Engineer: The target is Cgi121, a KEOPS complex subunit from Candidatus Methanomassiliicoccus intestinalis, or possibly one domain of it.

Its sequence: MSKVCVLGARGNFVIEELKGKLQEIGVLGLDPQMVCGKDHLLAAADCAQRAFATQHHICSTLAMETMLYASGERQIAKAAEKMSIKSPQEVALVIFDRDPQEVLTQLSLTLDDTLLEPSEEKMLRFGISQAELASVTASKKYDLVLEHVAFASLRNK

The starting minibinder, 67 residues long: RDRDRDRDRDRDRDRELEREIERILRDPVFKAAVRSLAERRGEAMTPDQLEAYARERVEARLRLLRQ

Backbone model:
């Protein structure tokens, strides 16, 4: 099983150039405004790894499968649109089997995990409804994102 | 009289909901995803507790989607 590291990072980059570098080195980069905690992306990576281990994966790479689960979307195109990097200064990274310090240095990025902190604003932006938020206690609100990750697995197979 | 037709439609919808719940709970990828969710929350669950939790959340989600 791959070792997974999730982090938030800041920089000053051209978005399409960073996306290209990330693809080259096999690191997943996402919009931190769609990320509700490190556990959100760790759960998505776990689901993706299990899908590969059981031959139930849809995507050709672990990074893309992780993005699909993290999005809660059932379609790759919708997932990519939702989760893509949108700021030239902020990124969430999912790193597989690499030293995270080397990745940050290579990409000229600075660690900032506060970018990954959950909030109700992020959850609404992600697509969790006010009705869903009202249906759980305050202490369990952020578990709703993890449920959306789990439900992304409900593909007709 | 209209009550009888409404009750029949409600029973049909309930049966469809139950079938969909059972289909989802038997999906091996979904079962693994729910286990991962439980582990991330740090809760120790027996297999029976995990199944009950999964059923509750699947039902809640499906009812929300139906409005």
């Amino acid at each position: 099983m791959s070792k997974v590291c999730v982090l938030g990072a800041r920089g000053n980059f051209v978005i399409e150039e960073l996306k290209g570098k990330l693809q080259e080195i096999g690191v997943l980069g996402l919009d931190p405004q769609m990320v509700c905690g490190k556990d959100h992306l760790l759960a998505a990576a776990d689901c993706a790894q299990r899908a590969f281990a059981t031959q139930h994966h849809i995507c050709s790479t672990l990074a893309m499968e992780t993005m699909l689960y993290a999005s809660g979307e059932r379609q790759i195109a919708k997932a990519a649109e939702k989760m893509s990097i949108k700021s030239p200064q902020e990124v969430a990274l999912v790193i597989f089997d690499r030293d995270p310090q080397e990745v940050l240095t290579q990409l000229s990025l600075t660690l900032d995990d506060t970018l990954l902190e959950p909030s109700e604003e992020k959850m609404l932006r992600f697509g969790i409804s006010q009705a869903e938020l009202a249906s759980v206690t305050a202490s369990k609100k952020y578990d709703l994102v993890l449920e959306h990750v789990a439900f992304a697995s409900l593909r007709n197979k | 009289r209209d009550r009888d037709r409404d009750r029949d439609r409600d029973r049909d919808r309930d049966r469809e909901l139950e079938r969909e719940i059972e289909r989802i709970l038997r999906d091996p990828v979904f079962k693994a995803a729910v286990r991962s969710l439980a582990e991330r929350r740090g809760e120790a669950m027996t297999p029976d507790q995990l199944e009950a939790y999964a059923r509750e959340r699947v039902e809640a989600r499906l009812r929300l989607l139906r409005q």

What is the site like?

Analyst: It is mostly helical, with both charged and nonpolar side chains. Every structure and binding effect we discuss is computed rather than measured.

Engineer: Each trial mutates the template, the best design so far. Trial 1 is A33P/R40N, in binder helix 2. Is that an improvement or a regression?

Analyst: A predicted regression. Neither this variant nor the start has a reliable placement on the target, so contacts cannot explain it, though proline may disturb the helix.

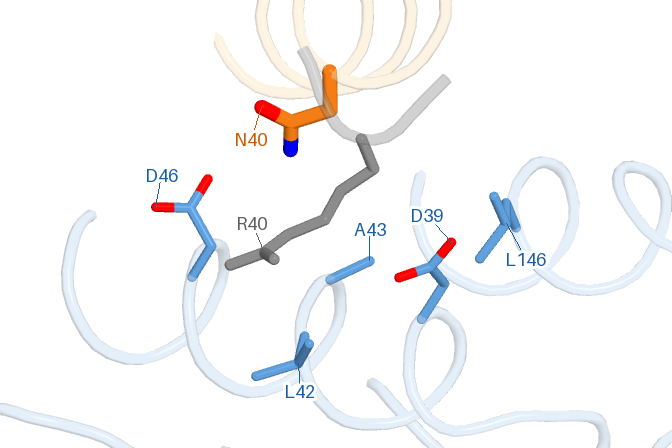
R40N near target Asp39 and Asp46, with the old side chain gray, the new one orange and target residues blue. Only one of the repeated predictions is pictured each time, with dashes for its possible hydrogen bonds; only those that persist from model to model count as bonds in the text.

Engineer: Trial 2, I24V/F30I/V58I, alters helices 1, 2 and 3. Is it a weaker or stronger partner?

Analyst: Apparently neither, by prediction. These exchanges among nonpolar residues leave the placement uncertain, and the template stays.

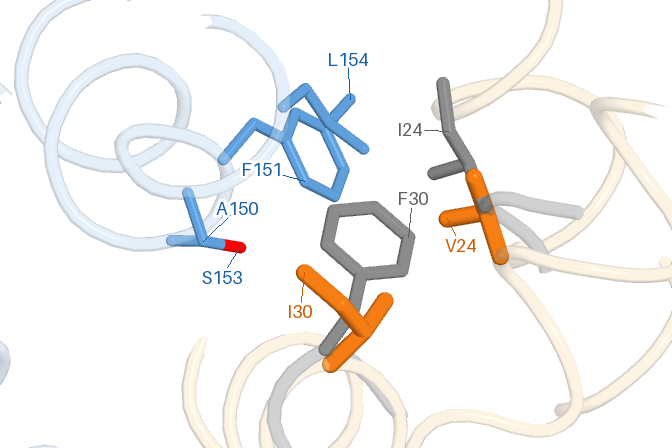
F30I and I24V near target Ala150, Phe151 and Leu154.

Engineer: Does R41Q/R57F, trial 3, hurt binding?

Analyst: Yes, it is predicted to. The binder loses positive charges in a loop and helix 3, but without a trustworthy complex the cause is unclear.

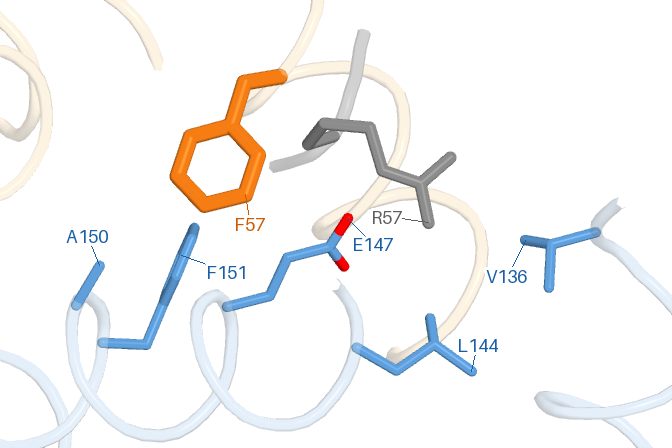
R57F near target Glu147 and Phe151.

Engineer: Explain briefly how trial 4, R57Q/L64N, changes binding.

Analyst: It erodes predicted binding. Both helix 3 positions become neutral and polar, again with no dependable contacts to interpret.

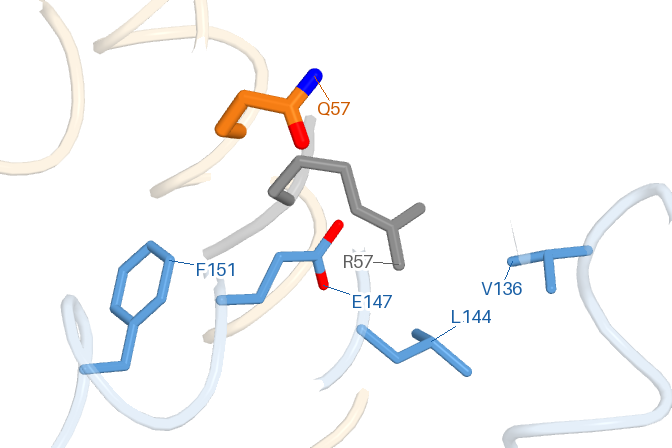
R57Q near target Glu147 and Phe151.

Engineer: True or false: trial 5, L37F/T46S, makes a weaker binder.

Analyst: False; computed binding barely shifts. A ring in helix 2 and a smaller loop residue leave the docking unresolved, so the start remains the template.

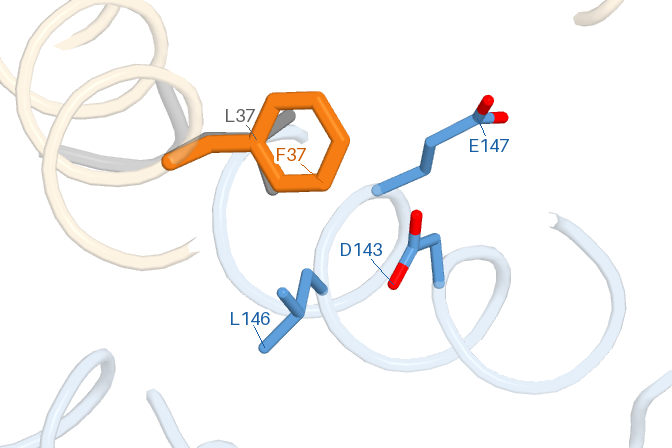
L37F near target Leu146 and Glu147.

Engineer: Does trial 6, I24V/R41M, bind less or more avidly than the template?

Analyst: More avidly, as modelled, and it becomes the template. The binder now docks convincingly, with Val24 against target Leu154 and loop residue Met41 against target Asp143. I24V also appears in trial 2 without a gain, which hints at the methionine, but neither mutation is tested alone.

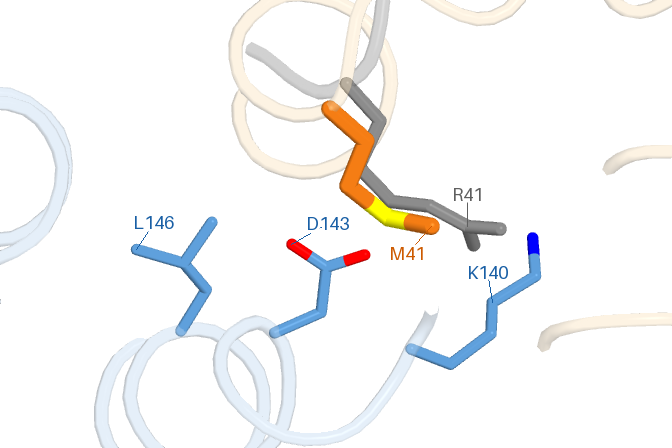
R41M near target Asp143 and Leu146.

Engineer: Is trial 7, L37V/R61F, an improvement or a regression over that template?

Analyst: A predicted improvement, and both mutations carry forward. Binder Val37 keeps leucine's contacts with target Leu146 and Ala150 but drops Glu147. Binder Phe61 gives up arginine's hydrogen bond to target His148 while still lying against His148, Phe151 and Leu154, a patch that plausibly suits a ring. Elsewhere, binder Ser36 shifts its hydrogen bond from target Asp46 to Arg50, and binder Arg40 and Met41 reach target Ala43 and Leu146, respectively.

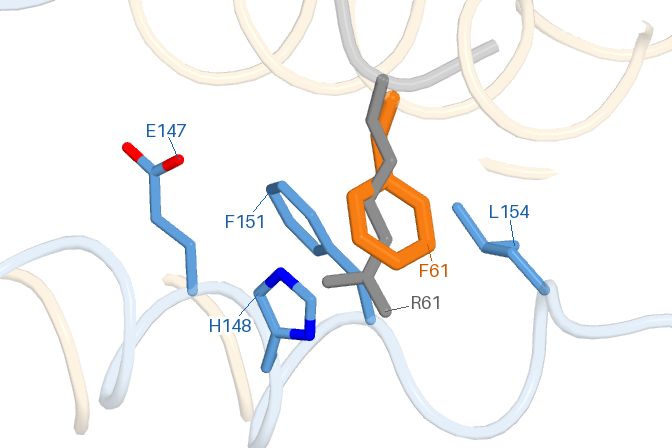
R61F near target His148, Phe151 and Leu154.

Engineer: Is F30V/R40W/R57H, trial 8, a weaker or stronger partner?

Analyst: Far weaker, the prediction suggests, with no reliable placement. In the template, binder Phe30 rests on target Phe151, binder Arg40 forms salt bridges with target Asp39 and Asp46, and binder Arg57 forms one with target Glu147. Losing that charge pairing may matter, but the three effects cannot be separated.

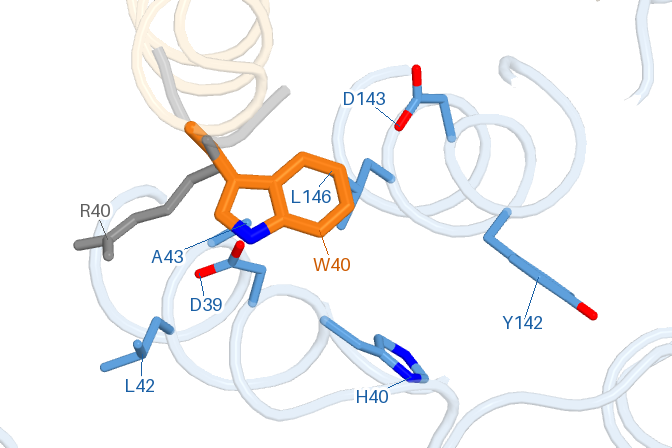
R40W, laid onto the earlier design's pose, near target Asp39, Leu42 and Ala43.

Engineer: Does trial 9, V37N/Y53H/F61W, hurt binding?

Analyst: Yes, predicted binding falls sharply and the docking becomes uncertain. Asparagine brings a polar group to where valine meets target Leu146 and Ala150. Histidine may not reproduce binder Tyr53's hydrogen bond to target Glu147, and tryptophan may crowd its patch. Any of these could contribute.

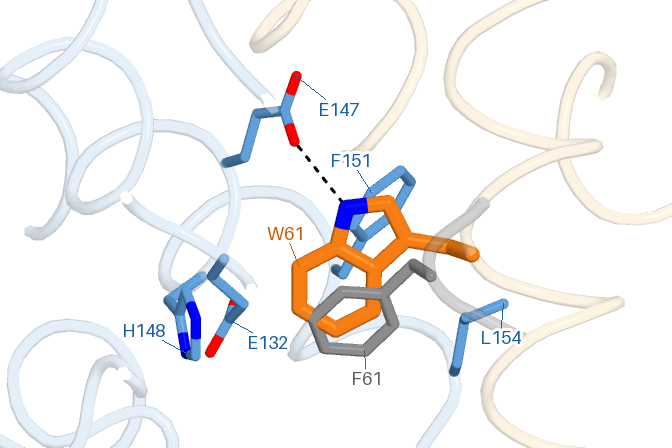
F61W near target His148, Phe151 and Leu154.

Engineer: How does trial 10, F30Y/V37A, change binding?

Analyst: It greatly erodes modelled binding, leaving no clear binding mode. The ring facing target Phe151 gains a hydroxyl, and the side chain facing target Leu146 and Ala150 shrinks. Either could spoil helix 2's nonpolar fit.

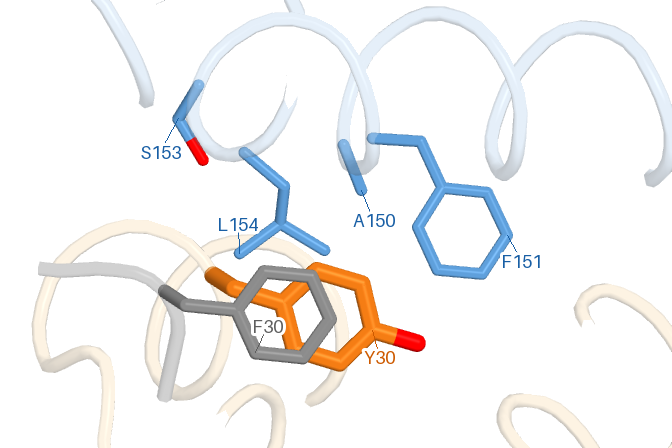
F30Y near target Ala150 and Phe151.

Engineer: True or false: F30S alone, trial 11, weakens the binder.

Analyst: True, it is predicted to be much weaker and loses its defined placement. This isolates binder Phe30, whose ring against target Phe151 probably provides an anchor that a small, polar serine cannot.

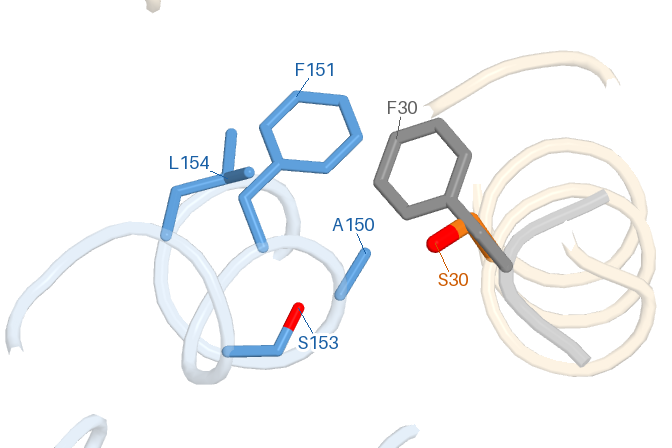
F30S near target Ala150 and Phe151.

Engineer: Does trial 12, V24L/F61I, bind less or more avidly?

Analyst: Less avidly, by prediction. Binder Leu24 touches target Leu154 as valine does. Binder Ile61 keeps target Phe151 and Leu154 but trades His148 for Arg155, while binder Leu65 loses target Leu154. A branched chain may fit here less well than a flat ring, though V24L could share the cost.

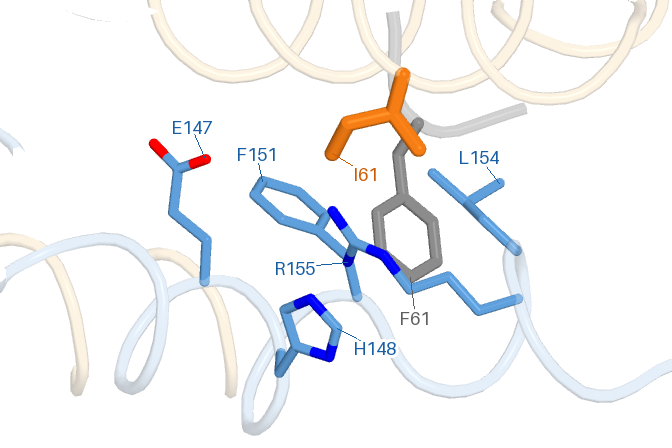
F61I near target His148, Phe151 and Arg155.

Engineer: Trial 13 is V37Y/F61M. Improvement or regression?

Analyst: A large predicted regression, with no dependable complex. Tyrosine may be too bulky for valine's place against target Leu146 and Ala150, and methionine removes the ring beside target His148 and Phe151.

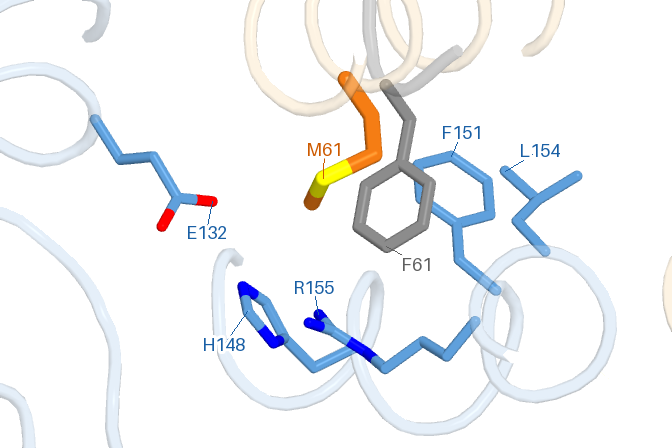
F61M near target His148 and Phe151.

Engineer: Does S36Y/M41H, trial 14, make a weaker or stronger partner?

Analyst: A much weaker one, it appears from the prediction, and its placement is unresolved. Bulky tyrosine probably cannot copy binder Ser36's hydrogen bond to target Arg50, and histidine may fit target Asp143 and Leu146 less well than flexible methionine.

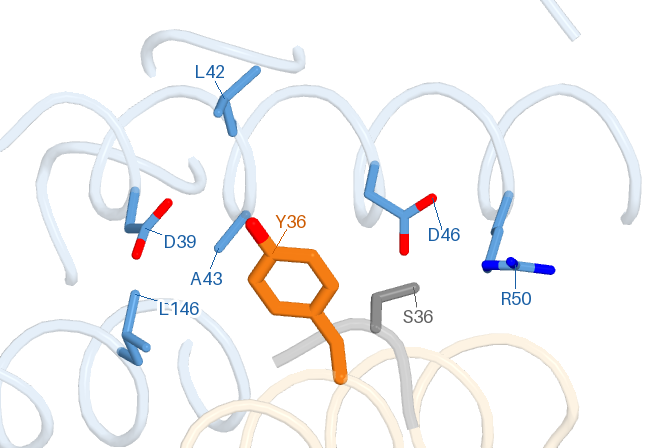
S36Y near target Asp46 and Arg50.

Engineer: Does V34M, in helix 2, hurt binding in trial 15?

Analyst: No, it is predicted to help, and it joins the template. Valine grazes target Ala150 and Phe151, and methionine grazes only Ala150, so direct contact explains little. The benefit may come from resettling the helix: binder Phe30 gains target Ala150 and Leu154, and binder Val37 gains target Val149. Meanwhile, binder helix 3 loses some packing against target His148, Phe151 and Leu154.

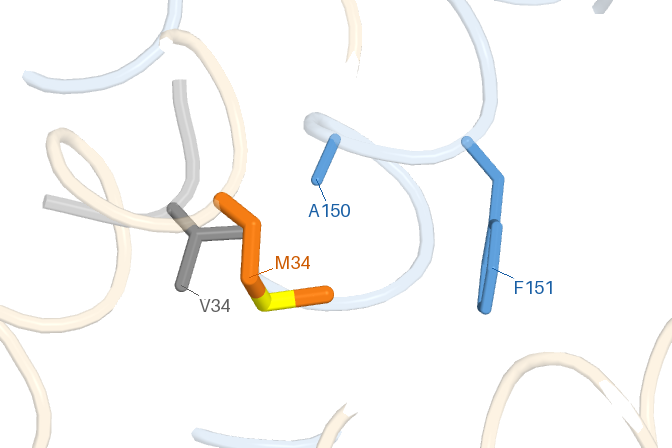
V34M near target Ala150 and Phe151.

Engineer: Explain briefly what trial 16, A60V/F61H/L65K in helix 3, does to binding.

Analyst: It boosts predicted binding, and all three carry forward. Compared with phenylalanine, binder His61 keeps target Phe151, leaves Arg74 and Leu154, regains His148 and hydrogen-bonds to Glu147. A polar ring may suit this boundary between aromatic and acidic residues. Binder Val60 brushes target Ser135, where alanine has no steady contact, and binder Arg57 gains a hydrogen bond to that serine. Binder Lys65 replaces leucine's light touch on target Arg74 with a nearby like charge, so the gain may come despite it.

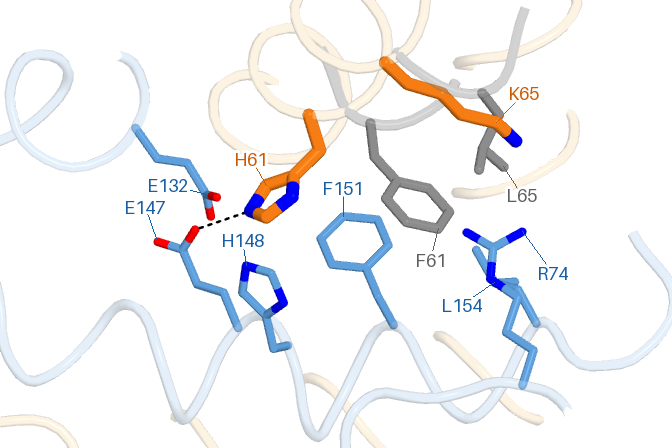
F61H and L65K near target Arg74, Glu147, His148 and Phe151.

Engineer: True or false: trial 17, E43S/Y53N, makes a weaker binder.

Analyst: True, far weaker as computed. The binder loses both loop residue Glu43's salt bridge with target Lys140 and Tyr53's hydrogen bond to target Glu147. Neither replacement holds a steady contact, probably because both are too short.

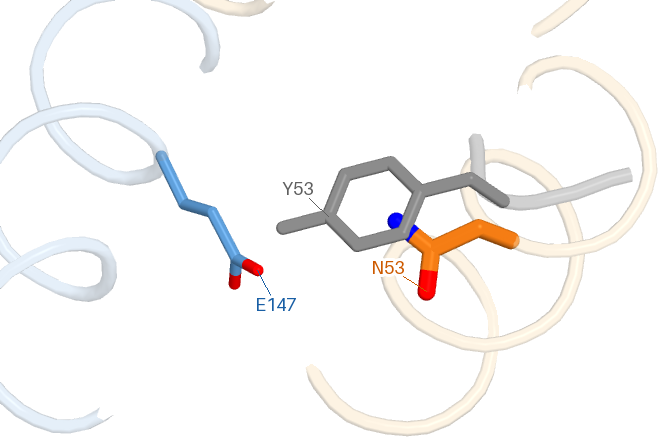
Y53N near target Glu147.

Engineer: Which design is best overall?

Analyst: The one from trial 16, carrying I24V/V34M/L37V/R41M/A60V/R61H/L65K. It is predicted to bind far better than the start, with a confidently modelled interface.

Its sequence: RDRDRDRDRDRDRDRELEREIERVLRDPVFKAAMRSVAERMGEAMTPDQLEAYARERVEVHLRLKRQ

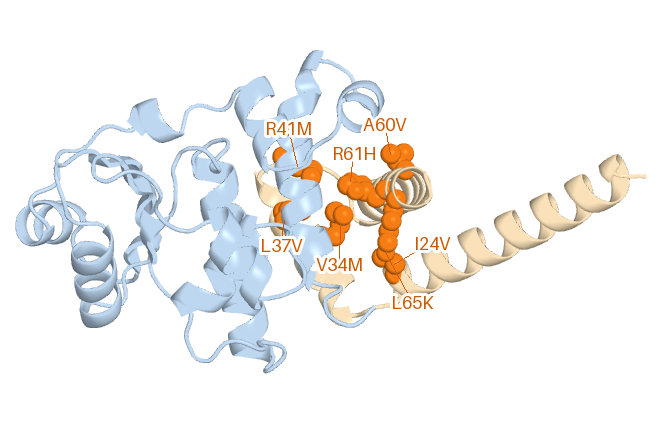
The final complex, with the target pale blue, the binder pale orange and side chains that differ from the start as orange spheres.

Engineer: What does this target want from a binder?

Analyst: The predictions favor a nonpolar center over target Leu146, Val149, Ala150, Phe151 and Leu154. The binder covers it with aromatic Phe30, compact Val37 and Val24, and flexible Met41, while Met34 seems to help indirectly.

Around that center, they favor complementary polar groups: binder Arg40 for target Asp39 and Asp46, binder Ser36 for target Arg50, binder Glu43 for target Lys140, and binder Tyr53, Arg57 and His61 for target Glu147.

The clearest thing to avoid is a small polar residue at binder position 30. Less certainly, since those mutations come in combinations, the predictions disfavor tiny, polar or bulky replacements for Val37, a ringless or oversized side chain at 61, and removing the binder's salt bridges and hydrogen bonds around the rim.